The target is the tail fiber assembly protein of Salmonella enterica.

Target sequence: MRHVKNFTKTTELTLVQQKLSENCSIQFIHDESGVDWYVLQKLFQPDTLKIQYDKTGLIIAADKDATKLFPPNCSVVEFADTDIPDGFQPGNFTYSNGVIAPVQIDYV

Starting nanobody, numbered sequentially along the chain: EVQLVESGGGQVETGGSLRLSCQASGSTSSIDFMAWFRQRPGKEREFVATIHINVDYITYGSSVKGRFTISRDNAKSTVYLQMNSLKPEDTAVYYCYANLEYDVSWGQGTQVTVSS

Backbone model:
Amino acid sequence: MRHVKNFTKTTELTLVQQKLSENCSIQFIHDESGVDWYVLQKLFQPDTLKIQYDKTGLIIAADKDATKLFPPNCSVVEFADTDIPDGFQPGNFTYSNGVIAPVQIDYV
Amino acid sequence: EVQLVESGGGQVETGGSLRLSCQASGSTSSIDFMAWFRQRPGKEREFVATIHINVDYITYGSSVKGRFTISRDNAKSTVYLQMNSLKPEDTAVYYCYANLEYDVSWGQGTQVTVSS
Repeated sequence: MRHVKNFTKTTELTLVQQKLSENCSIQFIHDESGVDWYVLQKLFQPDTLKIQYDKTGLIIAADKDATKLFPPNCSVVEFADTDIPDGFQPGNFTYSNGVIAPVQIDYV
Repeated sequence: EVQLVESGGGQVETGGSLRLSCQASGSTSSIDFMAWFRQRPGKEREFVATIHINVDYITYGSSVKGRFTISRDNAKSTVYLQMNSLKPEDTAVYYCYANLEYDVSWGQGTQVTVSS
């Protein structure tokens, strides 16, 4: 299970990244180990669900195709289908310590 | 700190259109992306759309793709949700969300009611 954490904006671009950004609207982000998202998205298993969660743990996006995600200020973790709870949808589930659980709704 | 205020909700007939607004105030330069979520009566909250502030990256939930359009006006710190071809199933409270470097912010919601 691959887990890539705490993406932040990459401000010191490589020459290749600079050239790519001059010709299109593209942003580079990296995980807490400094590895670029466009590299990391290729390292997930193809048949797992990739879960994007924010700093509160709320799952805000999920897709089996990691190239459909863009996670600034978020983390991404992959799960096998057997580990996904029934009725799972982004917006109403949280991730914490390897567990996907329903949101406990205590809104004011 | 960022505060979000939604507006533009109301009642509309099936097939009609509404435009929601979410105005951000406070430290708005720290926002990376904003989103709309909704909670239908008796249902759990669900994702509707995201828009990134500084890059051309937009996503939609499968139930609204092709009918809803998210857009932004960075000068006004405002995000919009244009809702067309509305259905009774779109009746919900719509919540604005902002993702910041070290925090998130939610609005109080705006009610959309689509009559048969």

The structures and binding effects described here may be plausible, but all are computed and none is measured.

Problem: What is your best estimate of whether H52L, in the binder's CDR2 loop, strengthens, weakens or preserves binding?

Solution: It weakens it greatly, by this estimate. The binder's His52 rests against Phe70 and Pro72 in a target loop. With leucine there, the complex cannot be placed reliably, so there are no new contacts to read. A branched side chain may fit poorly where a flat ring sat. The starting nanobody remains the working design.

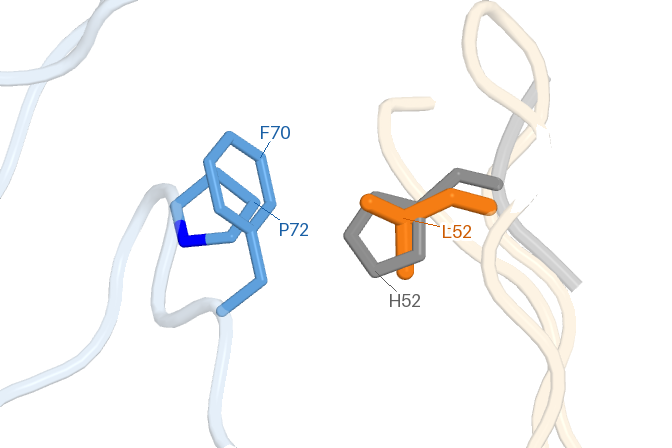
H52L beside the target's Phe70 and Pro72, with the old side chain in gray, the new one in orange and target residues in blue. In every panel, a dashed line is a polar contact in that particular model; only those that persist from model to model count as bonds in the text.

Problem: Would the Y57W mutant, also changed in CDR2, be predicted to bind more weakly than the working design, or more strongly?

Solution: More strongly, the prediction says. The binder's Tyr57 hydrogen-bonds to the backbone of the target's Lys68 and Phe70, and leans on Phe70. Tryptophan gives up those bonds and lies along Lys68, Leu69 and Phe70. This suggests that covering the loop with a largely nonpolar ring is worth more than hydrogen-bonding to it. Y57W joins the working design.

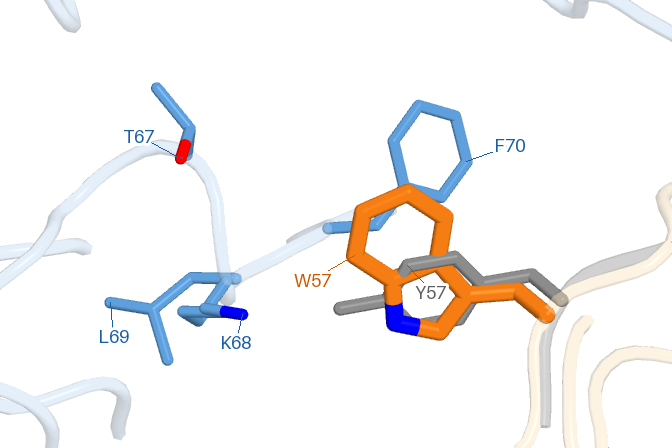
Y57W with the target's Thr67, Lys68, Leu69 and Phe70.

Problem: Would you expect F33I, in CDR1, to loosen the binder's hold?

Solution: Yes, the predicted hold loosens. The binder's Phe33 spans a hydrophobic patch formed by the target's Ile60, Pro72 and Cys74, while isoleucine reaches only Pro72. The binder's Val104 picks up the target's Thr56, but its Asn99 loses a hydrogen bond to the target's Asn73. Isoleucine is suitably greasy, yet seems too short to cover the patch, and Phe33 stays.

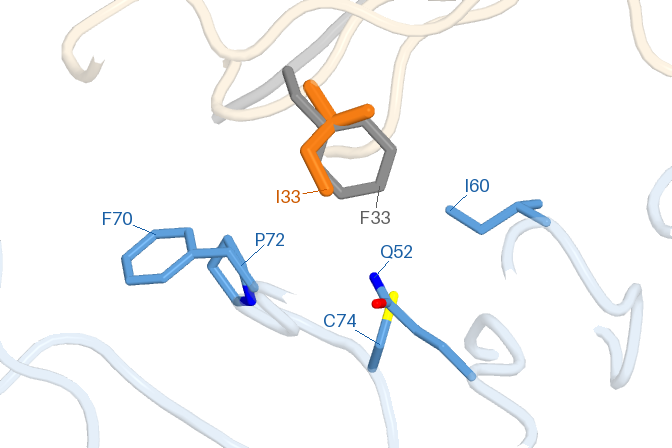
F33I among the target's Gln52, Ile60, Phe70, Pro72 and Cys74.

Problem: Does predicted binding survive F33A intact?

Solution: No, it is predicted to weaken. Alanine keeps only a methyl group where the ring was, and makes no lasting contact with the target's Ile60, Pro72 or Cys74. The binder's Asn99 also shifts its hydrogen bond from the target's Asn73 to the backbone of Pro72. That new bond apparently cannot make up for the uncovered patch.

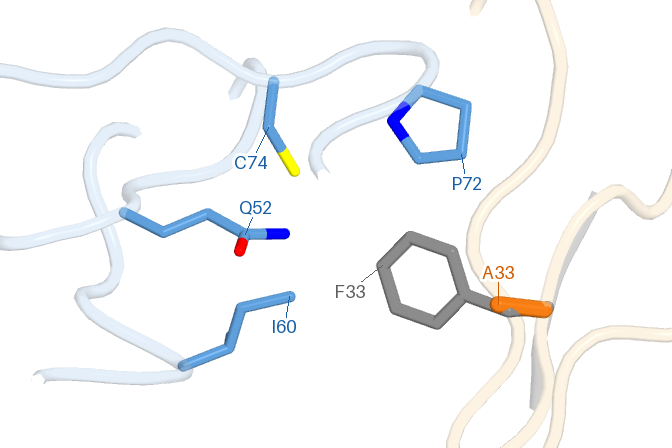
F33A with the target's Gln52, Ile60, Pro72 and Cys74.

Problem: Is the V104W mutant, changed in CDR3, expected to be a stronger binder?

Solution: No, it is computed to be a weaker one. In the working design, the binder's Val104 sits against the target's Asp54. Tryptophan meets Thr56 instead, so the extra bulk merely trades one neighbor for another. This polar loop probably offers little for a large hydrophobic ring to bury against, and valine is kept.

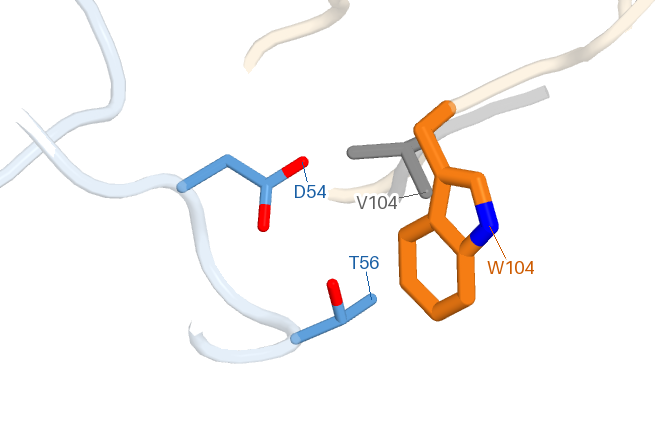
V104W next to the target's Asp54 and Thr56.

Problem: By your best estimate, does Y97R, at the base of CDR3, strengthen, weaken or preserve binding?

Solution: It weakens it sharply, by this estimate. The binder's Tyr97 hydrogen-bonds to the target's Asp54. Arginine could in principle form a salt bridge with that acid, but the mutant yields no trustworthy binding geometry. The target's Leu58 and Ile60 are close by, and may suit an aromatic ring better than a flexible, charged chain.

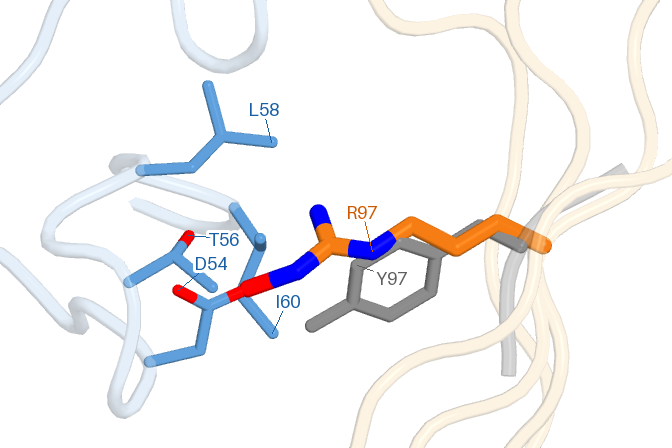
Y97R near the target's Asp54, Thr56, Leu58 and Ile60.

Problem: Would V55A, in CDR2, make predicted binding weaker or stronger?

Solution: Weaker, most likely. The binder's Val55 nestles among the target's Ile26, Gln27 and Phe70, and alanine retains only Gln27. Farther off, the binder's Val104 gains contact with the target's Thr56, while the backbone of its Leu100 loses a hydrogen bond to the target's Asn73. Valine's methyl groups seem to be needed to reach the hydrophobic neighbors, so it stays.

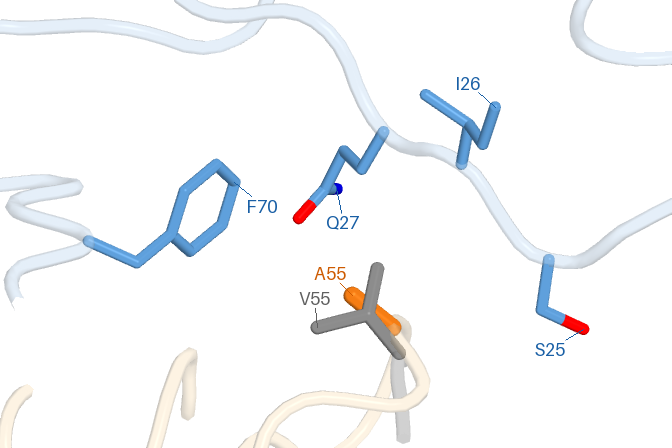
V55A with the target's Ser25, Ile26, Gln27 and Phe70.

Problem: Would you expect H52M to loosen the binder's grip?

Solution: Yes, it loosens in the prediction. Methionine touches the target's Phe70 and Pro72, just as histidine does, but the surroundings shift. The backbone of the binder's Asn54 gains a hydrogen bond to the target's Ser25, and its Val55 comes away from Phe70. The longer side chain may keep its own contacts at a neighbor's expense.

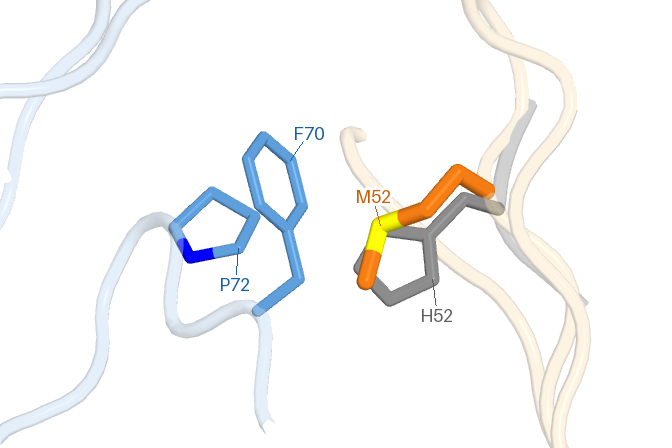
H52M against the target's Phe70 and Pro72.

Problem: Does computed binding come through F33L intact?

Solution: No, the modelled binding weakens. Leucine only grazes the target's Ile60 and leaves Pro72 and Cys74 behind. Elsewhere, the binder's His52 hydrogen-bonds to the backbone of the target's Phe70, its Val104 meets Thr56, and its Asn99 trades the bond to Asn73 for one to the Pro72 backbone. These scattered gains do not appear to replace a flat ring across the patch.

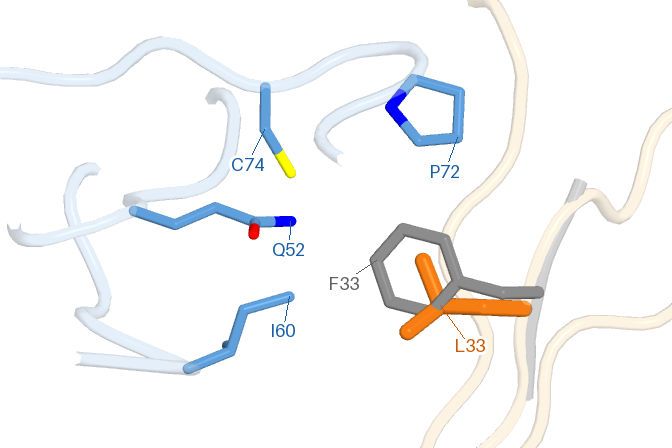
F33L with the target's Gln52, Ile60, Pro72 and Cys74.

Problem: Is the Y97S mutant expected to be a stronger binder?

Solution: No, it is predicted to be much weaker. Serine keeps a hydroxyl, but holds it far closer to the binder's backbone, probably out of reach of the target's Asp54. It also leaves the ring's space empty. Both explanations are inferences, since the mutant's position on the target is uncertain.

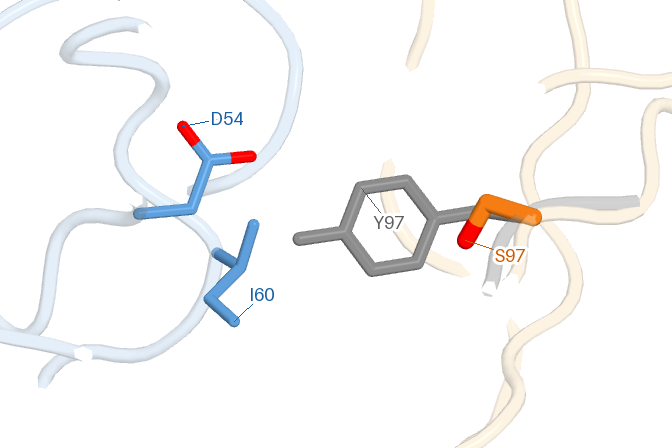
Y97S, laid onto the earlier design's pose, with the target's Asp54 and Ile60.

Problem: What is your best estimate for F33Y: is binding strengthened, weakened or preserved?

Solution: Greatly weakened, by this estimate. Tyrosine still touches the target's Ile60 and Pro72, but loses Cys74. So small a change in contacts does not explain so large a drop. One possibility is that the added hydroxyl finds neither room nor a good partner in a snug, nonpolar site.

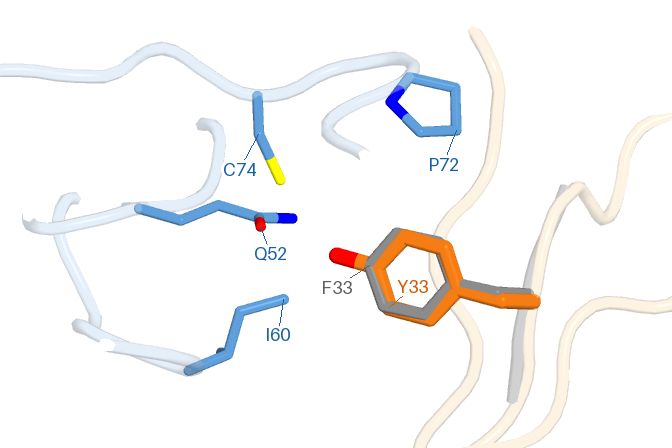
F33Y among the target's Gln52, Ile60, Pro72 and Cys74.

Problem: Would the V55L mutant be expected to bind more weakly than the working design, or more strongly?

Solution: More weakly, most likely. Leucine touches the same target residues as valine, namely Ile26, Gln27 and Phe70, so the contacts do not account for the predicted loss. Since alanine also falls short, the site may favor valine's intermediate size and compact branching.

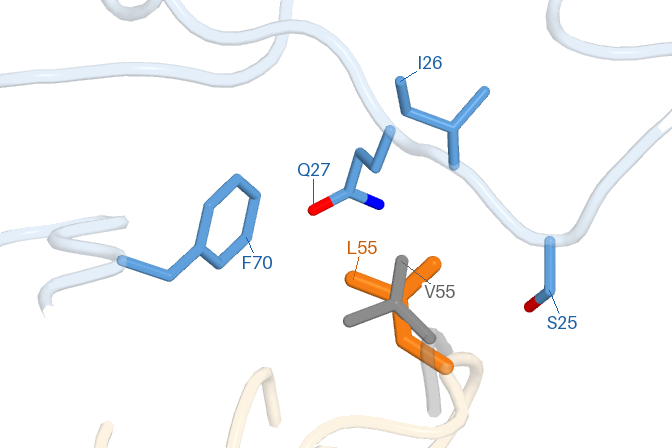
V55L with the target's Ser25, Ile26, Gln27 and Phe70.

Problem: Would you expect N99F, in CDR3, to loosen the binder's hold?

Solution: Yes, the computed hold loosens drastically. The binder's Asn99 hydrogen-bonds to the target's Asn73, which a phenylalanine side chain cannot do. The mutant has no dependable placement on the target. It may suffer both from the missing bond and from a large ring crowding space suited to a small amide.

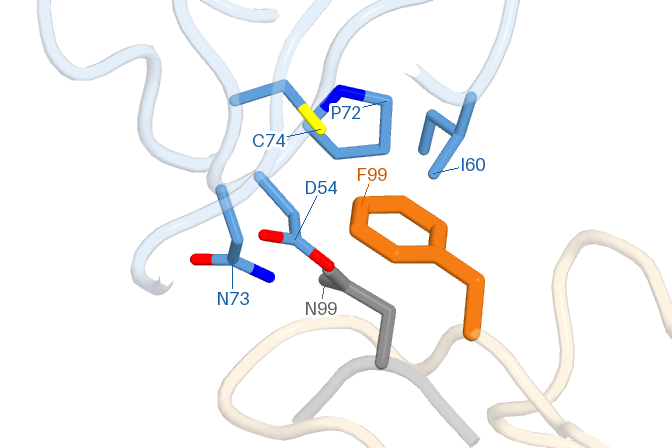
N99F near the target's Asp54, Ile60, Pro72, Asn73 and Cys74.

Problem: Does modelled binding survive F33V intact?

Solution: No, it is predicted to weaken severely. Valine just brushes the target's Pro72 and misses Ile60 and Cys74. The binder's Trp57 also slips off the target's Lys68, although its Val104 gains Thr56. Poor coverage of the patch is again a likely cause, but it does not explain why valine fares worse than the smaller alanine.

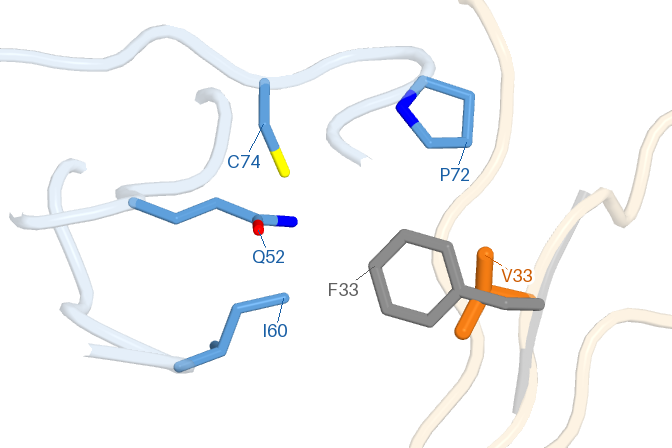
F33V with the target's Gln52, Ile60, Pro72 and Cys74.

Problem: Is Y97N expected to give a stronger binder?

Solution: No, a far weaker one is predicted, and where it would sit is unclear. Asparagine can donate a hydrogen bond, but is much shorter than the tyrosine that reaches the target's Asp54. Taken with arginine and serine, this suggests that polarity alone is insufficient. Tyrosine's rigid ring probably both fills the space and aims the hydroxyl.

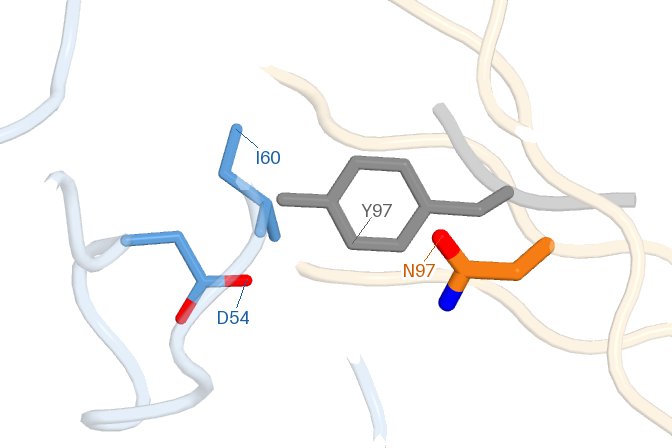
Y97N with the target's Asp54 and Ile60.

Problem: By your best estimate, does W57F strengthen, weaken or preserve binding?

Solution: It strengthens it, by this estimate. Phenylalanine lies along the target's Lys68, Leu69 and Phe70, as tryptophan does, so the contacts alone do not explain the gain. A smaller ring with no polar group may settle more comfortably on this loop than either tryptophan or tyrosine. Phe57 is carried into the working design.

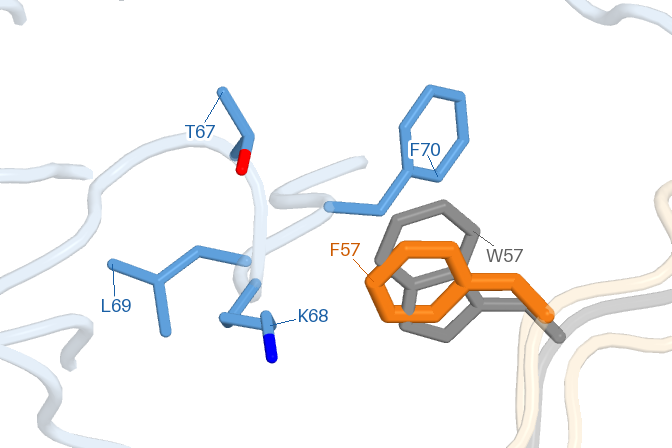
W57F along the target's Thr67, Lys68, Leu69 and Phe70.

Problem: Would the L100T mutant, changed in CDR3, be predicted to bind more weakly than the working design, or more strongly?

Solution: More strongly, as computed. The binder's residue 100 hydrogen-bonds to the target's Asn73 through its backbone, both before and after the mutation. With no new contact, the cause is uncertain. Threonine may steady the loop's shape, or tolerate exposure to water better than leucine. The working design now carries both Phe57 and Thr100.

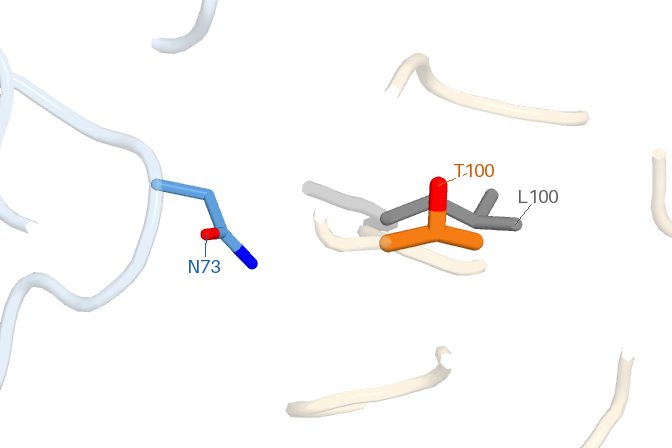
L100T beside the target's Asn73.

Problem: Would you expect F57I to loosen the binder's grip?

Solution: Yes, the modelled grip loosens. Isoleucine keeps the target's Phe70 but loses Lys68 and Leu69. Being hydrophobic is apparently not enough here, and the breadth of a ring seems to be what lets phenylalanine cover the loop. Phe57 stays.

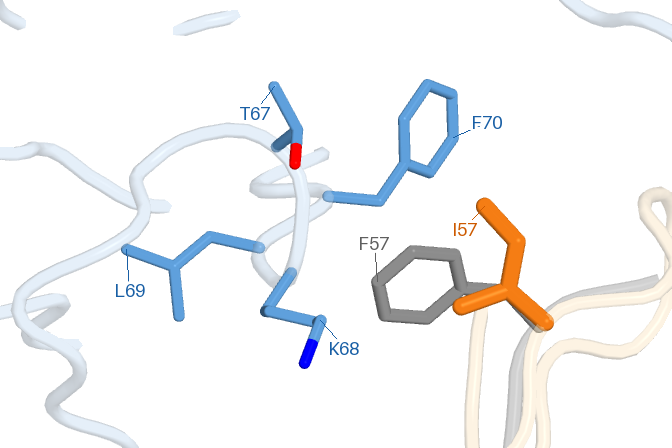
F57I with the target's Thr67, Lys68, Leu69 and Phe70.

Problem: Does computed binding survive H52A intact?

Solution: Yes, it is predicted to be about the same. Alanine still touches the target's Phe70 but loses Pro72, and the backbone of the binder's Asp56 gains a hydrogen bond to the target's Ser25. The histidine ring thus looks dispensable, at least in this version of the binder. The earlier losses with leucine and methionine may reflect awkward bulk more than the missing ring. With no clear gain, His52 is kept.

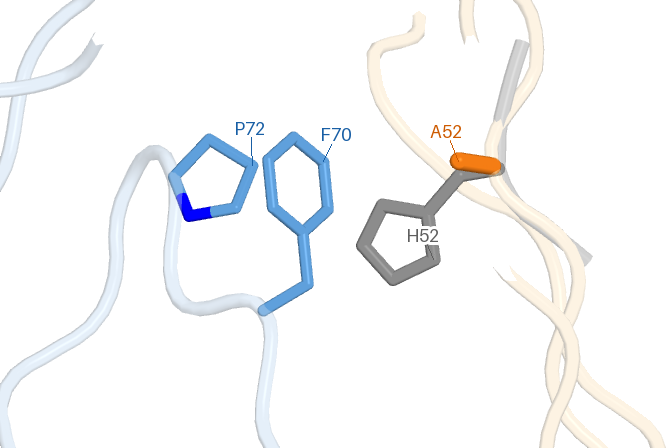
H52A with the target's Phe70 and Pro72.

The best design overall is the Y57F/L100T mutant, with position 57 reached by way of tryptophan. Its predicted binding is far better than that of the starting nanobody, and its interface is modelled with confidence.

Final sequence: EVQLVESGGGQVETGGSLRLSCQASGSTSSIDFMAWFRQRPGKEREFVATIHINVDFITYGSSVKGRFTISRDNAKSTVYLQMNSLKPEDTAVYYCYANTEYDVSWGQGTQVTVSS

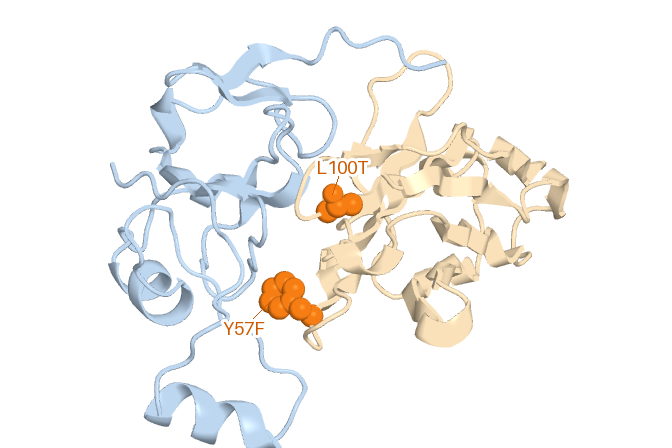
The whole final complex, with the target in pale blue, the binder in pale orange and the Y57F/L100T side chains as orange spheres.

For this target, the predictions favor well-fitted aromatic rings supported by specific hydrogen bonds. The binder's position 33 wants phenylalanine across the target's Ile60, Pro72 and Cys74. Position 57 does best with phenylalanine too, along Lys68, Leu69 and Phe70. Position 97 wants tyrosine, which in the final model bonds to the target's Asp54 and rests on Ile60. The target's Asn73 draws hydrogen bonds from the binder's Asp32, Asn99 and the backbone at 100, where threonine is preferred to leucine.

Compact side chains are favored around these anchors: valine at the binder's 55 against the target's Ile26 and Phe70, valine at 104 against Asp54, and histidine or alanine at 52. The framework contributes as well, with the binder's Phe37, Phe47 and Trp106 on the target's Ile60, Pro90 and Leu58 respectively, though no mutant tests their importance.

The predictions argue against aliphatic replacements at the binder's 33 or 57, an added hydroxyl at 33, and arginine or short polar residues at 97. They also disfavor leucine or methionine at 52, shrinking or enlarging the valine at 55, and large rings at 99 or 104.